The target was the Roadblock/LAMTOR2 domain-containing protein from Candidatus Bathyarchaeota archaeon.

Target sequence: MNREEWPIMELEELLDALLALDPHVRKVGVIGEFGTTSLMKSRPGLVEVLLDKEDKLKIIFSIVVDSFRQFESESGVGHLNLTAVYYQDLYFFLFPYGGYVIGISCDPGPIEEITRRIVNFVERLRGGKTSPCHLQERRAQPLEI

Starting minibinder sequence: SAIEELAEILKRALERFGFKSVKIEIESGKNTETAYIKSEDGSILFLVYLIKDENGRENIYIFVSFS

The two are predicted to dock like this:
């Protein structure tokens, strides 16, 4: 209904673009209730790793999804851009798009550069060609604390 | 405000998932606001940045740290 009126990239096309965004991107998909994923795509040749931390991450994802939905419901403003979860063995990024929550998992690497690429991509999806300067300024400030 | 509302939502969600004595601290800058939502034992921290651009559009970024 409202999603049908939006000139947005199709989910399949979006997931392909995210997989190509950085060589550290492992998997992309839609995050649902209880931290589950659907419509999942993986980097070609990816070998699955068993994570003993998945329970903690599912709790974090559940909190984020629940909060996104409640904030949208109460505020009526869809301006939440990105949630980043940095965990020793993997990095995760979640953002709302077209009534969905999109999730990205990444191998460890140059965390500031990976984050910047994802933030830039998300900003372009919102139709804003905003420079990453404002995000870089904010990230530098928190990292010094 | 939007950052106070989101911080309270995150606090309630953390409490629903079993985190104890969750506290909110908010810092304000020129065109930014920052909220720290954390558990008493330091096992989880949500850091929320709100930045307002020249058109008044609010952009929110959340960073999560946990142990």
């Amino acid at each position: 209904m409202n999603r049908e009126e939006w000139p947005i990239m199709e989910l399949e096309e979006l997931l392909d673009a995210l997989l190509a965004l950085d060589p550290h991107v492992r998997k992309v998909g839609v995050i649902g209730e209880f931290g589950t994923t659907s419509l999942m795509k993986s980097r070609p040749g990816l070998v699955e790793v068993l994570l003993d931390k998945e329970d903690k991450l599912k709790i974090i994802f559940s909190i984020v999804v629940d909060s996104f939905r409640q904030f949208e419901s109460e505020s009526g403003v869809g301006h939440l851009n990105l949630t980043a979860v940095y965990y020793q063995d993997l990095y995760f990024f979640l953002f709302p798009y077209g009534g969905y929550v999109i999730g990205i998992s990444c191998d460890p690497g140059p965390i500031e550069e990976i984050t910047r690429r994802i933030v830039n991509f998300v900003e372009r999806l919102r139709g804003g060609k905003t420079s990453p300067c404002h995000l870089q300024e904010r990230r530098a400030q928190p990292l010094e604390i | 405000s939007a950052i106070e509302e989101l911080a309270e939502i995150l606090k309630r969600a953390l409490e629903r998932f079993g985190f104890k004595s969750v506290k909110i601290e908010i810092e304000s800058g020129k065109n930014t606001e920052t909220a720290y939502i954390k558990s008493e034992d330091g096992s989880i921290l949500f850091l929320v940045y709100l930045i307002k651009d020249e058109n008044g559009r609010e952009n929110i970024y959340i960073f999560v740290s946990f142990s």

All structures and binding outcomes described here were computed, not measured.

The first candidate combined I44F and F46K, which made predicted binding far weaker than that of the starting design. In the binder's third strand, I44 had rested against target I60, and F46 against target I63 and V64. The candidate could not be placed reliably on the target, leaving its contacts unknown. A charged lysine may have suited this nonpolar helix face poorly, or the larger residue at position 44 may have crowded it. The starting design remained the parent sequence.

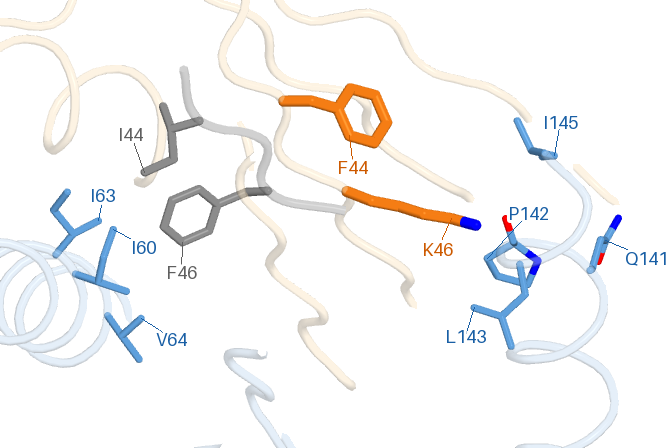
I44F and F46K are overlaid on the parent's pose near target I60, I63 and V64, with old side chains in gray, new ones in orange and target residues in blue. Dashes in these pictures mark polar contacts in a single prediction; the text follows the consensus of the predictions, so the two can differ.

A13N, compared with the parent sequence, was predicted to enhance affinity. In the binder's first helix, A13 had only grazed target I63 and S67, whereas N13 formed a hydrogen bond with S67. The gain probably came from an amide long enough to reach this polar spot on the target helix. A13N was carried forward.

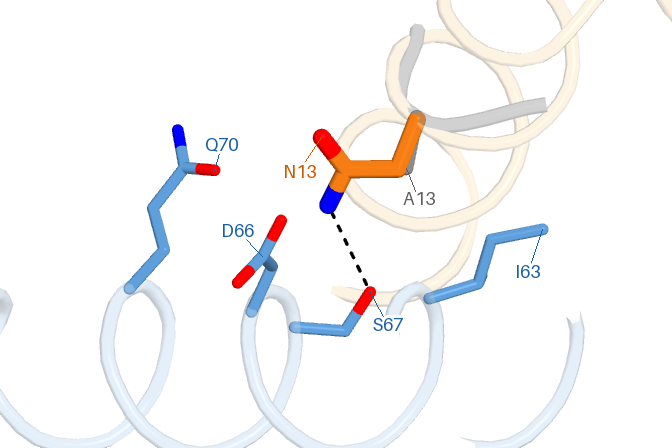
A13N is shown with target I63, D66, S67 and Q70.

The next candidate carried N13L, and the prediction was reduced binding. Leucine lay against target I63, D66 and S67 but gave up the hydrogen bond. Binder L10 also lost contact with target S67, and binder L14 with target I63. Since asparagine outperformed both alanine and leucine, polarity appeared to matter more here than nonpolar bulk. N13 was retained.

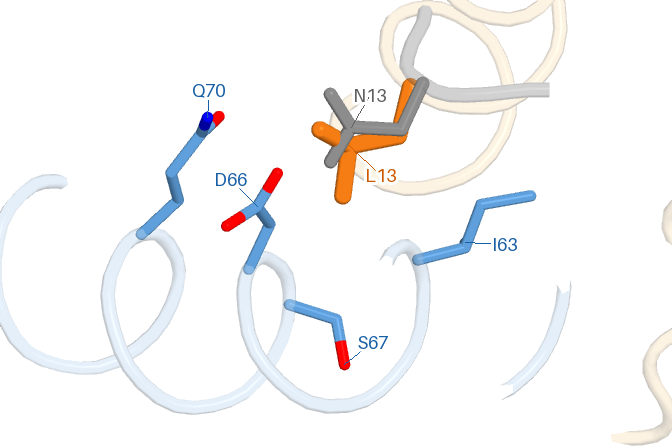
N13L is shown with target I63, D66, S67 and Q70.

For L47E with F66I, the computed result was a gain in binding over the parent sequence. In the binder's fourth strand, F66 had touched target K56, L57, I60, V85 and Y87. I66 kept the contacts with I60, V85 and Y87 and added a backbone hydrogen bond to target Y86. Binder F63 gained contact with Y86 as well, while binder F46 lost contact with target I63. Position 47, in the third strand, had no persistent target contact before or after. A beta-branched isoleucine may have favored strand pairing, although neither edit was tested alone. Both entered the parent sequence.

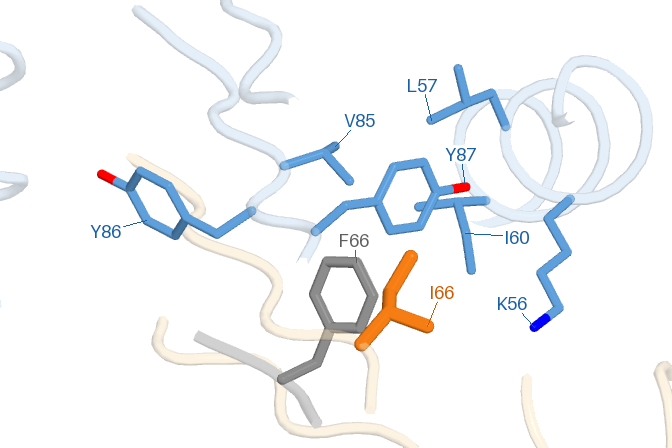
F66I is shown with target K56, L57, I60, V85, Y86 and Y87.

The candidate bearing E5R and I60V was compared with the parent sequence, and its predicted binding was worse. In the binder helix, E5 had hydrogen-bonded to target S75 while lying near the similarly charged E74; R5 hardly reached either. In the fourth strand, V60 preserved the backbone hydrogen bonds to target H79 and N81 and the contact with L80, but lost isoleucine's packing against F68, F71, G78 and H79. Elsewhere, binder R12 gained a hydrogen bond to target Q70, and binder F63 lost contact with target Y86. Either edit could have caused the decline, and neither was kept.

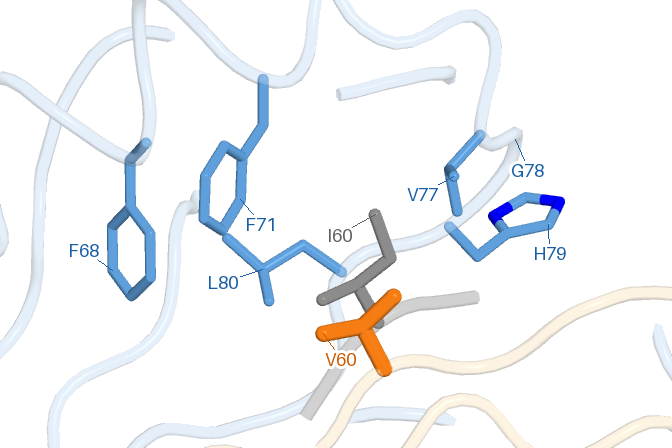
Binder I60V is shown with target F68, F71, G78, H79 and L80.

Predicted affinity after R57S and V64W stood far below that of the parent sequence. Both positions lay in the fourth strand, where R57 had made no lasting target contact. Binder V64, however, had nestled against target I60 and V85 while its backbone paired with A84 and Y86. No dependable model of the new complex emerged. Tryptophan was plausibly too large for this site, though a contribution from R57S could not be excluded. Both edits were discarded.

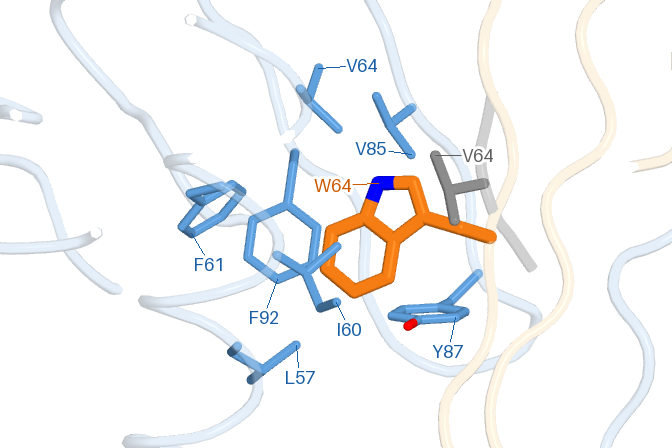
Binder V64W is shown with target L57, I60, F61, V64, V85 and Y87.

Together, A2F and E58H made modelled binding weaker. Near the start of the binder helix, A2 had touched target F71, and F2 extended that contact to S75 and V77. In the fourth strand, H58 behaved like E58, leaning on target V77 and forming a backbone hydrogen bond with H79. These contacts did not explain the loss. The parent sequence was unchanged.

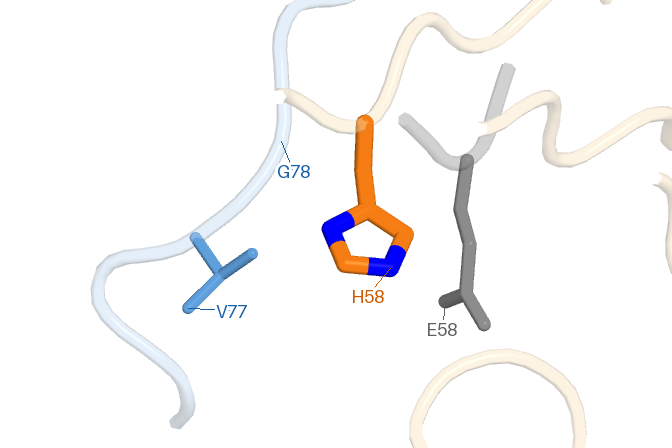
E58H is shown with target V77 and G78.

E5R alone was predicted to reduce affinity relative to the parent sequence. Arginine replaced a like-charge pairing with a salt bridge to target E74, but the hydrogen bond to target S75 disappeared, as did the backbone bond between binder I66 and target Y86. Those losses may have outweighed the better charge match. Both candidates containing R5 lacked the S75 bond and fared worse, with or without a salt bridge. E5 was retained.

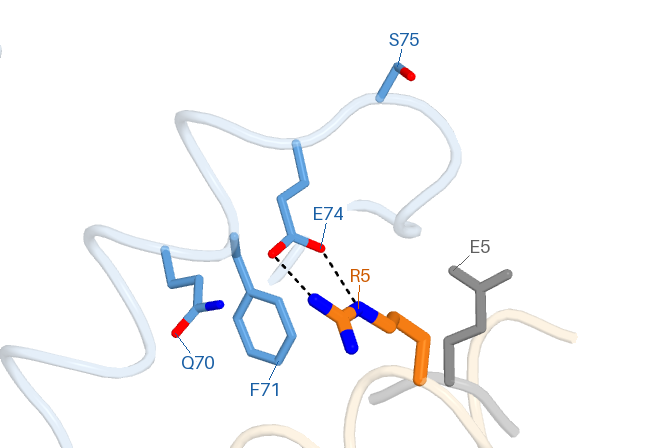
E5R is shown with target Q70, F71, E74 and S75.

A2M was then examined with V64F, and the prediction was greatly reduced binding. Binder A2 had contacted target F71, and binder V64 had fitted against target I60 and V85 within the paired strand. The new binding arrangement was too uncertain to assign contacts. As with tryptophan, an aromatic ring at position 64 may have obstructed strand pairing, although each was tested alongside another edit. Neither A2M nor V64F was kept.

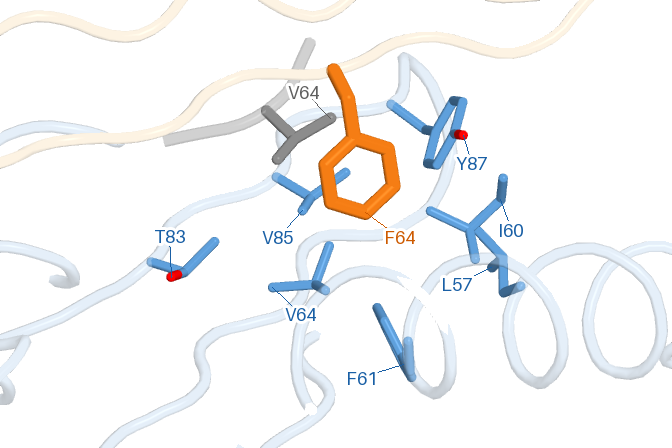
Binder V64F is shown with target L57, I60, F61, V64, V85 and Y87.

For I9M with I60E, the computed result was a large loss of binding relative to the parent sequence. I9 in the binder helix had lain across target S67, Q70 and F71, while binder I60 had sat among target F68, F71, G78, H79 and L80. The candidate had no trustworthy placement on the target. Introducing a carboxylate into the largely nonpolar site around position 60 was a likely cause, but its effect was not separated from that of methionine. Both edits were dropped.

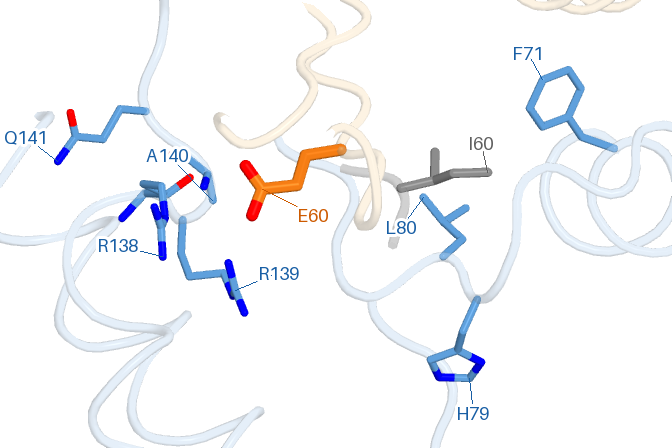
Binder I60E is shown with target residues including F71, H79 and L80.

Set against the parent sequence, the candidate with I9T and E47I was predicted to bind worse. T9 still touched target S67 and Q70 but no longer reached F71. Position 47 made no consistent target contact as either glutamate or isoleucine. The smaller, more polar threonine may have sacrificed useful packing against the aromatic ring, though E47I could also have contributed. The parent sequence stayed as it was.

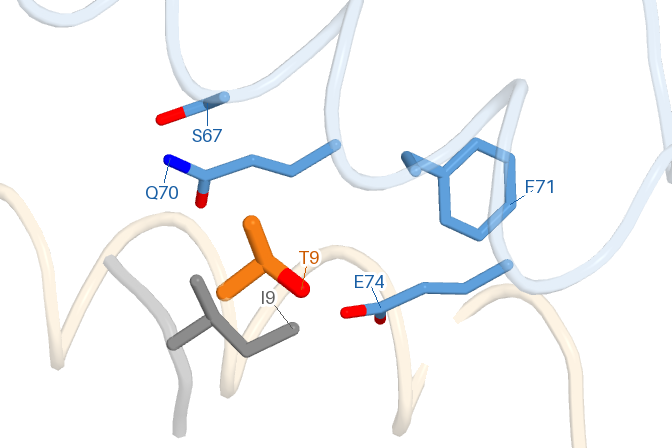
I9T is shown with target S67, Q70, F71 and E74.

Expected affinity after L6W and I9L stood below that of the parent sequence. In the binder helix, W6 kept leucine's contact with target F71, reached L80 and hydrogen-bonded to the backbone of V77. L9 retained target Q70 and F71 but lost S67, as did neighboring binder L10. The bulky indole or the altered branching at position 9 may have shifted how the helices met, offsetting the added contacts. Neither edit was adopted.

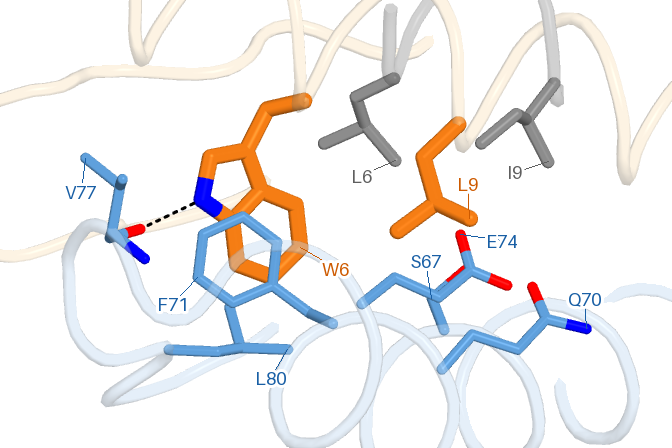
L6W and I9L are shown with target S67, Q70, F71, V77 and L80.

F46M and E58T together made predicted binding stronger. T58 preserved the contact with target V77 and the backbone hydrogen bond to H79, and also touched G78. In the third strand, F46 had rested on target V64, whereas M46 only brushed I63 and V64. Binder R16 lost its salt bridge to target D66, and binder I60 its contact with target F71. Threonine's preference for strands may have helped seat the binder against the target loop, but the gain could not be assigned to either edit. Both entered the parent sequence.

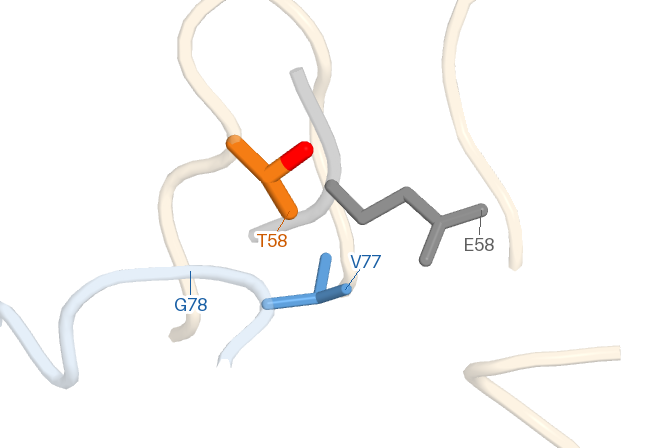
E58T is shown with target V77 and G78.

I60V on its own, compared with this parent sequence, was predicted to reduce affinity. Valine maintained the backbone hydrogen bonds to target H79 and N81 and the packing against F68, H79 and L80, but no longer touched G78. Binder L6 gained contact with target F68. With the backbone pairing intact, the result suggested that isoleucine's extra carbon helped fill this site. Binder I60 was retained.

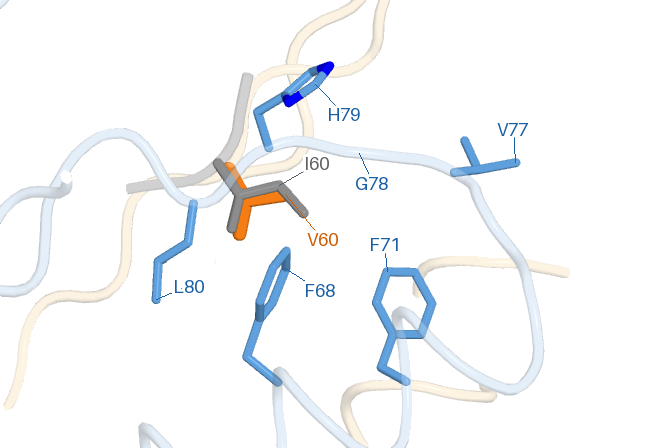
Binder I60V is shown with target F68, G78, H79 and L80.

Another candidate carried I62V, for which the prediction was reduced binding. This fourth-strand position kept its backbone hydrogen bonds to target L82 and A84 and its contact with target V64, but exchanged target L80 for T83. Binder E47 gained contact with target R138. The shorter side chain probably covered the nonpolar surface around L80 less well, and the edit was not kept.

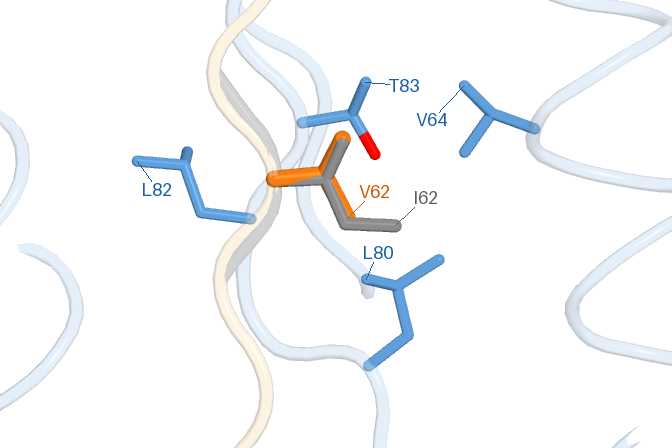
I62V is shown with target V64, L80, L82 and T83.

For I9V, the computed result was a loss of binding relative to the parent sequence. V9 touched target S67 and Q70 but not F71, and binder I44 lost contact with target I60. Valine thus lost the same aromatic contact as threonine without being polar, which pointed to side-chain reach as a requirement at this position. I9 was retained.

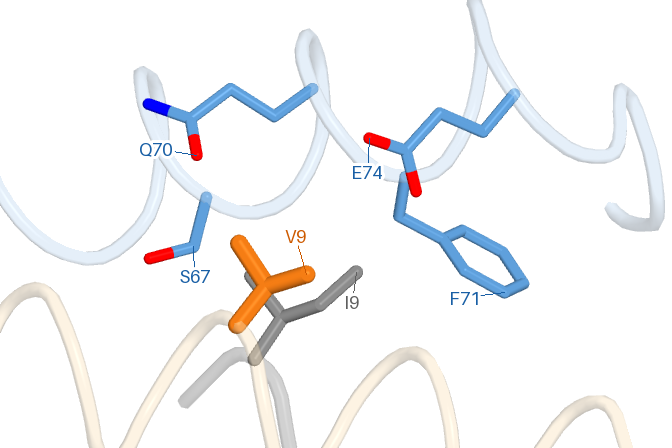
I9V is shown with target S67, Q70, F71 and E74.

The best design overall contained A13N, F46M, L47E, E58T and F66I. It was predicted to bind far better than the starting design, and its interface was modelled with confidence.

Final sequence: SAIEELAEILKRNLERFGFKSVKIEIESGKNTETAYIKSEDGSILMEVYLIKDENGRTNIYIFVSIS

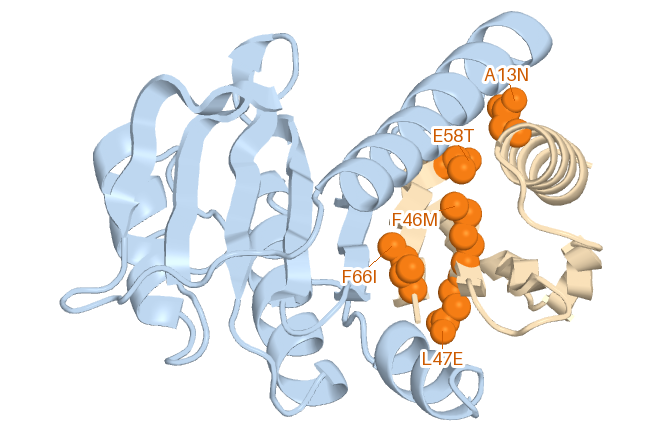
The final complex is shown with the target in pale blue, the binder in pale orange and the side chains that differ from the start as orange spheres.

Taken together, the predictions favored a binder whose fourth strand paired, backbone to backbone, with the target from H79 to Y86. Beta-branched residues suited binder positions 58, 60, 62, 64 and 66. Isoleucine was preferred to valine at both 60 and 62, beside target L80. Support for T58 and I66 came only from paired edits, as did the case for a compact valine at 64. Between these positions, binder N59 hydrogen-bonded to target N81 and R126, binder Y61 did so to target N81 and E123, and binder F63 lay against target A84, Y86, T115 and V119.

Along the binder helix, the predictions favored isoleucine at 9 to span target S67, Q70 and F71, asparagine at 13 to hydrogen-bond to target S67, and glutamate over arginine at 5. They argued against shortening binder I9, I60 or I62. The largest predicted losses came from candidates with an aromatic residue at binder position 64 or a charge at 46 or 60, each accompanied by another edit. Side chains that matched the size and polarity of their sites appeared to matter more than extra contacts or a new salt bridge.